The target was a phycobilisome protein from Cyanophyceae.

Target sequence: MFKQLTRLANEADGRFASPSELKFLKDYLETVETRMSAYSKVRDAETTITEKLGATLQSQSPYIFQKGKQDYSAVCQRDRQHVLRISATSMLFDDLDSLREGFLLWYRTIIKAFRDEKASQATYKVLPKIVNEHLTPEEAKLMQPALELDKSILGE

Starting binder sequence: MDDDRAEEIMQKAVQSWDSDSPDLKELMIQIMDILMEKLEEKEKEMQEEKKKRGDDDDDEDDEDEKELDTLLKKIKRAKERFEAEDDQ

Structure prediction before any mutation:
Amino acid sequence: MFKQLTRLANEADGRFASPSELKFLKDYLETVETRMSAYSKVRDAETTITEKLGATLQSQSPYIFQKGKQDYSAVCQRDRQHVLRISATSMLFDDLDSLREGFLLWYRTIIKAFRDEKASQATYKVLPKIVNEHLTPEEAKLMQPALELDKSILGE
Amino acid sequence: MDDDRAEEIMQKAVQSWDSDSPDLKELMIQIMDILMEKLEEKEKEMQEEKKKRGDDDDDEDDEDEKELDTLLKKIKRAKERFEAEDDQ
């Protein structure tokens, strides 16, 4: 949303924005109450969501959080909580550009450096299903862009 | 260039997610403030360009100006609603 708003301000060329150029703001304003409800539900359910996510992943791959004899389940849960948090905030702001460029592209380099690509792919494929269990269909629709971006960037 | 203010507010919100503040209403007030600021910058730029051209009565500019003003009023009303809920 905010990069589009900055473009609109900078590309004015001595004219006012047309109704079609302002439509994204009208659409955002109509969704504000639903975005606030979705944000509150995800925030309040964070621990439940991340615990179910961890359990689901371990049932699919019992050793997914182990490297040799070391157990990384606590570190992976903290990282999943952080991704969930910034994704819900990105939805509230309708700002996928900040999610992508401010976090996900950087975090992908960390996942690659630690060779966690398979665990990451499994995680962010499953995460939307679990989040959506806590949301109405309308709320889930608003979270979908951020959750699909997580899957697209972190699941590769 | 980028919109550093929106990214800064978003990062601060993430950092304070599990601590005291900001709450959801405060985040929405900050979002409304950013929207108002950017639209007011756009409106000011348009008024300056209109004044620079010396052409007062372009009907397309009047309708687009009205549309922008309507959006600013909606955003201001939304901000006022969030502020009133904090007083409860």

All structures and binding effects described here were predicted from computer models of the interface, and none was measured.

The first mutant of the binder carried phenylalanine in place of Ile34, which lay in helix 2 against the target's Phe2, and tryptophan in place of Glu65, which lay in helix 3 against the target's Phe16. Its predicted affinity trailed that of the starting design, which remained the template for further mutation. The mutant could not be placed reliably on the target. Aromatic rings can pair well, but one or both of these may have been too bulky for the space available.

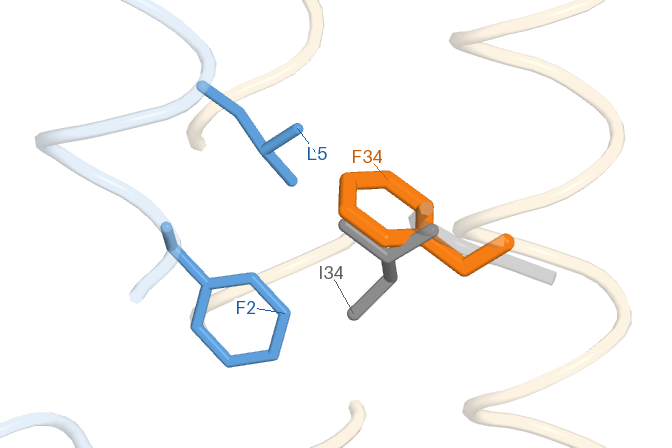
Phenylalanine in place of the binder's Ile34, near the target's Phe2 and Leu5, with the old side chain gray, the new one orange and target residues blue. Only one of the repeated predictions is pictured each time, with dashes for its possible hydrogen bonds; only those that persist from model to model count as bonds in the text.

Alanine was next put in place of Leu39, which touched the target's Leu25, and lysine in place of Glu67, which formed a salt bridge with the target's Lys26. Given these mutations, the model expected diminished binding. No dependable arrangement of the complex emerged. Alanine probably left a hydrophobic gap, while lysine would have faced a charge like its own.

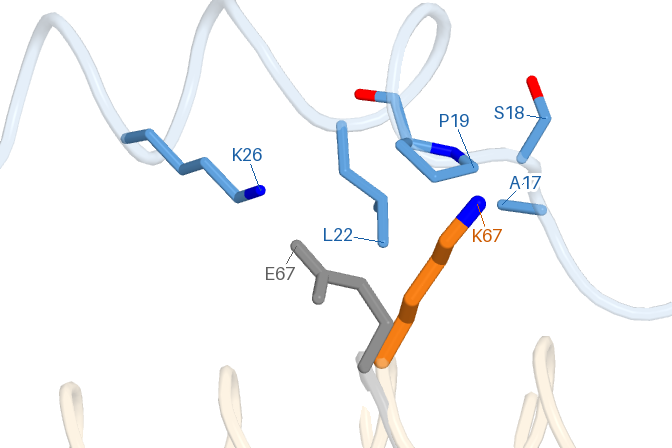
Lysine in place of Glu67, laid onto the earlier design's pose, near the target's Pro19, Leu22 and Lys26.

Glutamine in place of Met32, a helix 2 residue resting on the target's Leu29, was combined with histidine in place of Glu65, beside the target's Phe16. Once both were introduced, the predicted interaction weakened greatly, and the binder's position became uncertain. Glutamine resembles methionine in size, but its amide is costly to bury against leucine, which may explain part of the loss.

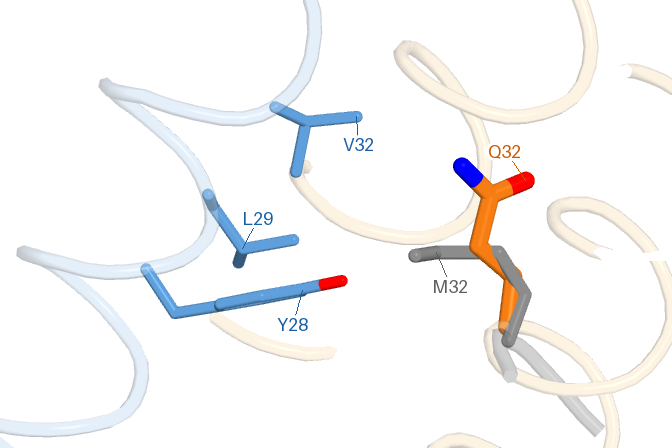
Glutamine in place of Met32, near the target's Tyr28, Leu29 and Val32.

In helix 1, arginine was put in place of Met10, which contacted the target's Thr89, Ser90, Phe93 and Ser98, and leucine in place of Val14, which contacted its Arg85, Ile86 and Thr89. The computed effect on binding was strongly favorable, and this mutant became the template. Arg10 retained only Phe93, whereas Leu14 kept all of valine's partners. Nearby, the binder's Ala13 backbone and Trp17 gained hydrogen bonds to the target's Tyr39, and Ser16 gained one to its Arg43. Trp17 lost its bond to the target's Glu46, and helix 2 gave up some packing. The larger leucine may have filled its site better and reseated the helix, although the contributions of the two mutations could not be separated.

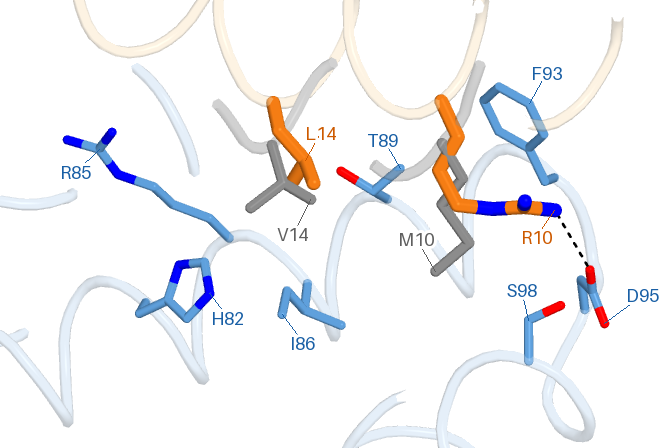
Arginine in place of Met10 and leucine in place of Val14, with the target's Arg85, Ile86, Thr89, Phe93 and Ser98.

Arginine in place of Lys25 and leucine in place of Glu43 altered helix 2 residues that only grazed the target's Met36 and Phe16, respectively. Following these mutations, the target was predicted to be bound about as well as by the template, which was retained. Arg25 remained marginal, and Leu43 settled against Phe16. The new contact may have added little because other binder residues already surrounded that ring.

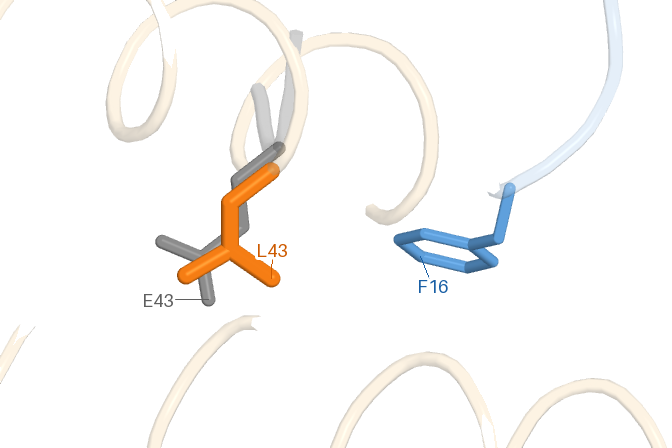
Leucine in place of Glu43, beside the target's Phe16.

Another mutant had lysine in place of Ser16, the hydrogen-bond partner of the target's Arg43, and leucine in place of Ile75, which met the target's Leu29 from helix 3. The predicted affinity conferred by this pair fell far below the template's, and the model found no convincing way to dock the binder. Repulsion between lysine and Arg43 was a plausible cause, though the altered branching at position 75 could also have disturbed packing.

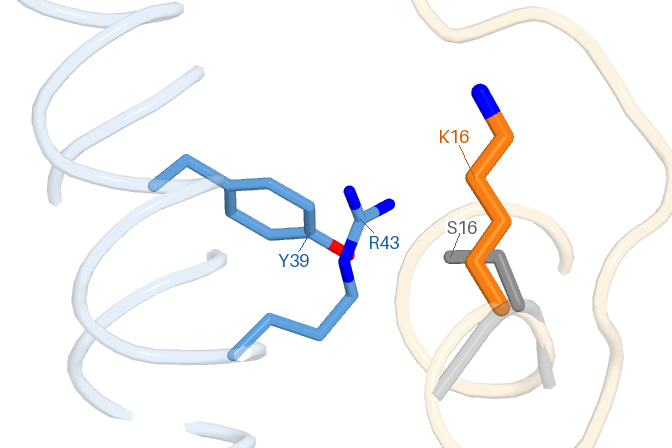
Lysine in place of Ser16, near the target's Tyr39 and Arg43.

Serine was put in place of Asp18, which formed a salt bridge with the target's Arg85, and leucine in place of Arg81, which formed one with the target's Glu33. Given these changes, the model expected much poorer binding. The geometry of the complex was left in doubt. Neither replacement was charged, so the binder had presumably lost electrostatic anchors on both helix 1 and helix 3.

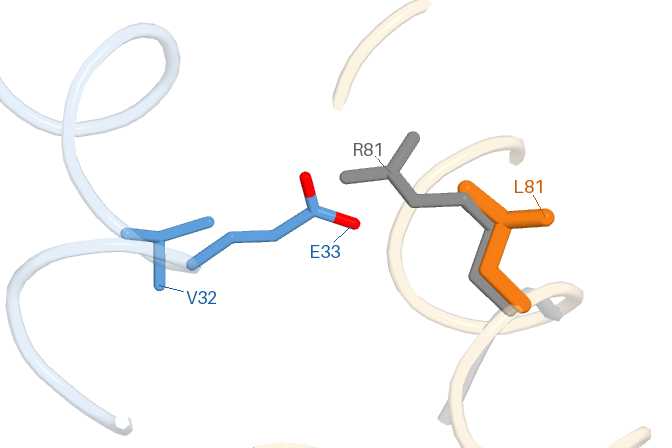
Leucine in place of Arg81, near the target's Val32 and Glu33.

Aspartate in place of Ser21, a loop residue with no steady target contact, accompanied leucine in place of Ile34, against the target's Phe2. Once these were introduced, the modelled interaction strengthened, and the mutant became the template. Leu34 kept the contact with Phe2, and Asp21 still had no regular partner. The neighboring Pro22 now touched the target's Arg43, while Ser16 lost its hydrogen bond to that residue and Leu24 parted from the target's Leu92. Leucine favors helices more than isoleucine does, and aspartate may have suited the positive surroundings of Arg43, but the contacts alone did not explain the gain.

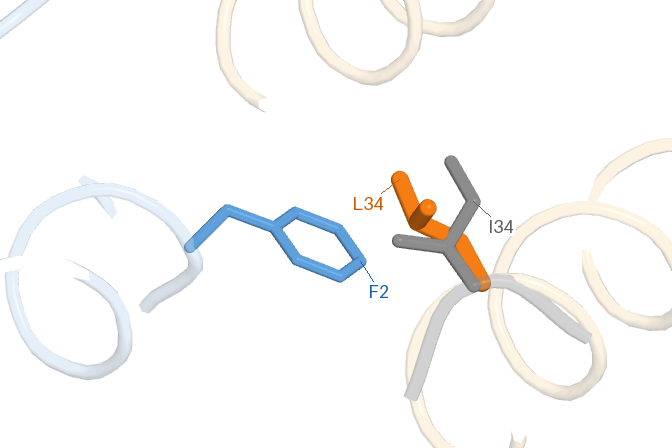
Leucine in place of Ile34, beside the target's Phe2.

Aspartate was then put in place of Ile9, which lay in helix 1 against the target's Phe93, and glutamine in place of Arg81, the partner of the target's Glu33. The predicted effect was severely detrimental, with no trustworthy binding mode. A carboxylate is a poor match for an aromatic face, and glutamine, like leucine before it, could not supply the charge for a salt bridge.

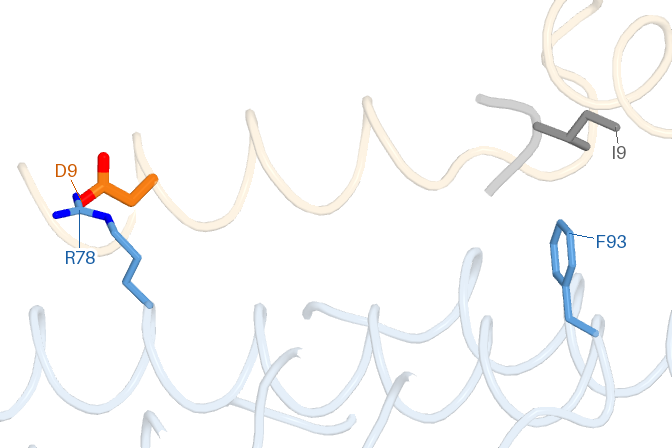
Aspartate in place of Ile9, laid onto the earlier design's pose, near the target's Arg78 and Phe93.

Phenylalanine in place of Asp18, opposite the target's Arg85, was paired with methionine in place of Lys42, which hydrogen-bonded from helix 2 to the backbone of the target's Ala12 and Arg15. Following these mutations, the target was expected to be bound less well than by the template. Phe18 lay against Arg85, and Met42 against the target's Leu8 and Ala9. The new packing apparently did not compensate for the lost salt bridge and hydrogen bonds.

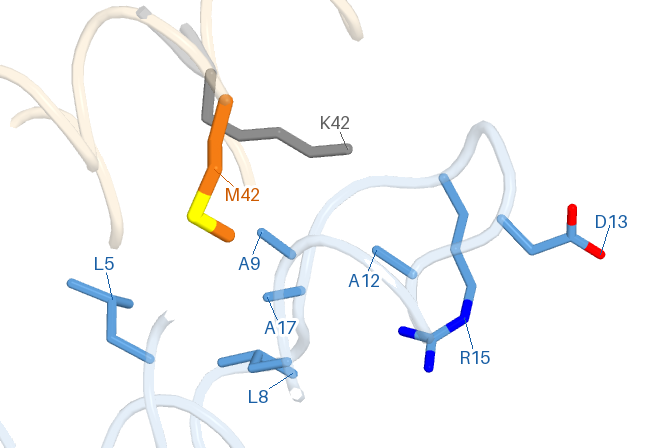
Methionine in place of Lys42, among the target's Leu8, Ala9, Ala12 and Arg15.

Arginine was put in place of both Leu14, which contacted the target's Arg85, Ile86 and Thr89, and Leu34, which contacted its Phe2. The resulting affinity was predicted to trail the template's by a wide margin, and the binder had no well-defined placement. Both sites had accommodated branched aliphatic residues. Arginine probably imposed a cost for burying charge, compounded at position 14 by the proximity of Arg85.

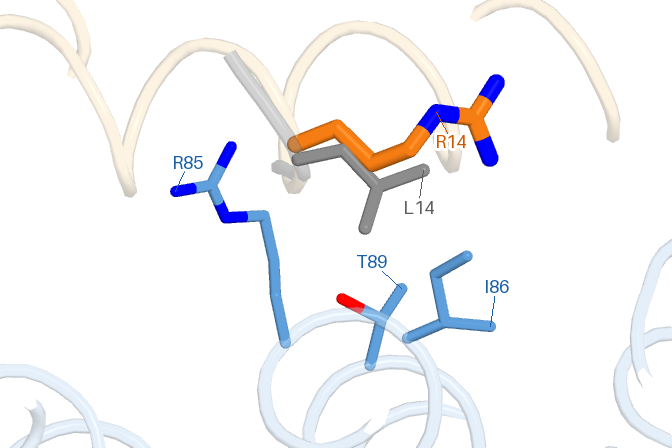
Arginine in place of Leu14, near the target's Arg85, Ile86 and Thr89.

In helix 3, aspartate was put in place of Glu67, which by then touched the target's Pro19, and asparagine in place of Leu71, which lay across its Leu22, Leu25 and Lys26. Given this pair, the model expected greatly diminished binding. It could not settle on a structure for the complex. Asparagine would have brought a polar group into a largely hydrophobic patch, and aspartate, though still acidic, had a shorter reach than glutamate.

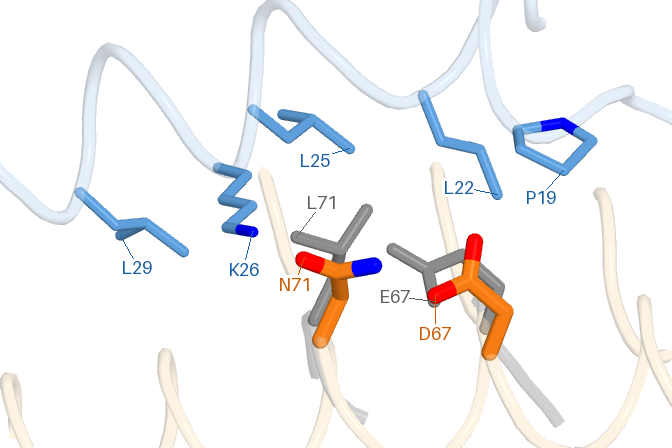
Asparagine in place of Leu71 and aspartate in place of Glu67, with the target's Pro19, Leu22, Leu25 and Lys26.

Arginine in place of Ser16, now only brushing the target's Tyr39 and Arg43, was combined with isoleucine in place of Leu71, against its Leu22, Leu25 and Lys26. Once both were present, the predicted interaction weakened sharply. Ile71 kept leucine's partners, while Arg16 lay against Tyr39 and Arg43, bringing like charges together. Some packing was gained elsewhere, but the binder's Leu35 and Lys38 left the target's Phe2, and Lys42 lost its bond to the backbone of the target's Arg15. Repulsion at position 16 would agree with the lysine result, although isoleucine's shape may also have mattered.

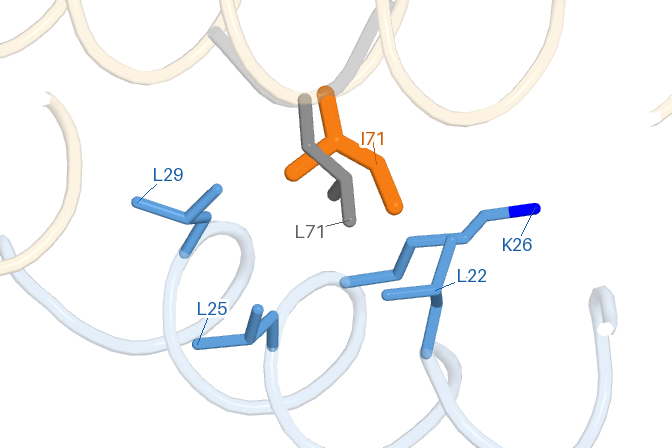
Isoleucine in place of Leu71, with the target's Leu22, Leu25, Lys26 and Leu29.

Valine was put in place of Met46, which stretched from helix 2 along the target's loop residues Gly14, Arg15 and Phe16, and tyrosine in place of Glu65, also against Phe16. The computed effect was strongly detrimental. Val46 no longer reached Gly14. Tyr65 touched Phe16, but the binder's Asp61 lost that contact, while Lys42 gained a hydrogen bond to the backbone of the target's Ala9. Valine was probably too short, and a ring at position 65 may have crowded the loop, consistent with the tryptophan and histidine mutants.

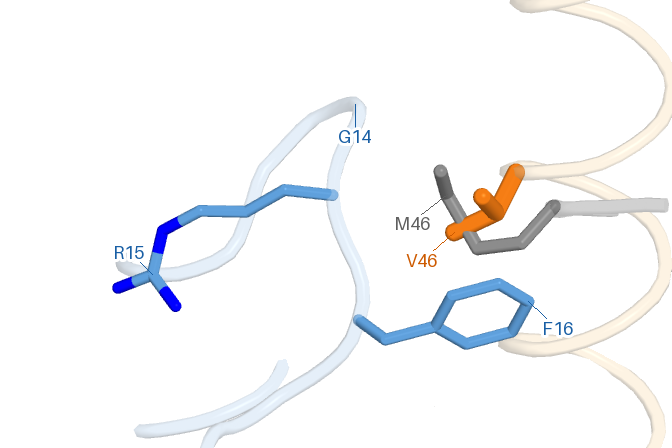
Valine in place of Met46, beside the target's Gly14, Arg15 and Phe16.

Isoleucine in place of Ala13, whose backbone bonded to the target's Tyr39, accompanied threonine in place of Pro22, which touched the target's Arg43. Following these mutations, the target was predicted to be bound worse than by the template. Ile13 kept the backbone bond and added packing against the target's Tyr39, Thr89, Leu92 and Phe93. Thr22 made no lasting contact, although Asp21 formed a salt bridge with Arg43. Trp17 switched its hydrogen bond from Tyr39 to the target's Glu46, and Leu71 left the target's Leu25. Isoleucine may have wedged helix 1 out of position, or the loop may have needed proline's rigidity.

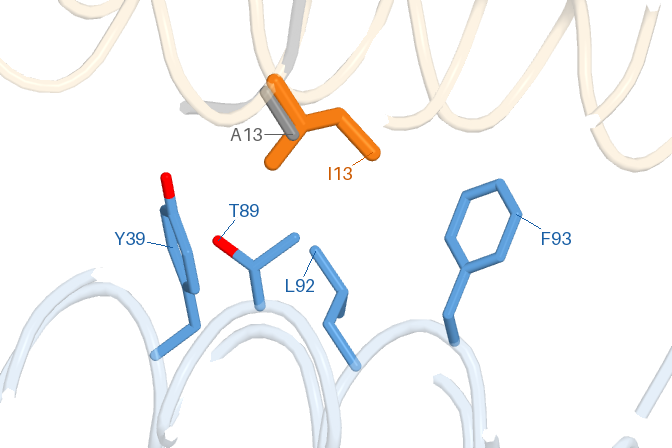
Isoleucine in place of Ala13, among the target's Tyr39, Thr89, Leu92 and Phe93.

The best design overall therefore carried arginine in place of Met10, leucine in place of Val14, aspartate in place of Ser21 and leucine in place of Ile34. Its interface was modelled with confidence, and its predicted binding far exceeded that of the starting design.

Final binder sequence: MDDDRAEEIRQKALQSWDSDDPDLKELMIQIMDLLMEKLEEKEKEMQEEKKKRGDDDDDEDDEDEKELDTLLKKIKRAKERFEAEDDQ

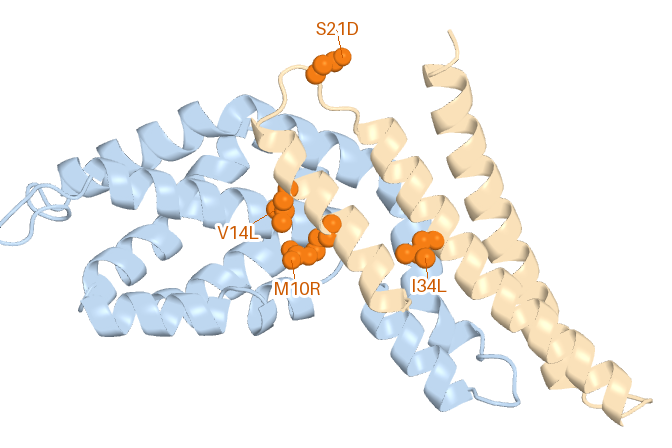
The final complex, with the target pale blue, the binder pale orange and side chains differing from the start shown as orange spheres.

Because mutations were made in pairs, preferences at single positions remained inferences. The predictions favored hydrophobic side chains of closely matched size along all three binder helices: Ile9 against the target's Phe93, Leu14 against Ile86 and Thr89, Met32 and Ile75 against Leu29, Leu34 against Phe2, Leu39 and Leu71 around Leu25, and the long Met46 along the Phe16 loop. The binder's Trp17, never mutated, made broad contact around the target's Tyr39 and Arg43, near a small alanine at binder position 13.

The favored polar anchors were the binder's Asp18 opposite Arg85, Arg81 opposite Glu33, and Lys42 bonded to the target's backbone, with glutamate retained at positions 65 and 67. The predictions argued against positive charge at binder positions 14, 16 and 67, rings at position 65, polar groups in the hydrophobic patches, and giving up salt bridges or hydrogen bonds merely to add packing.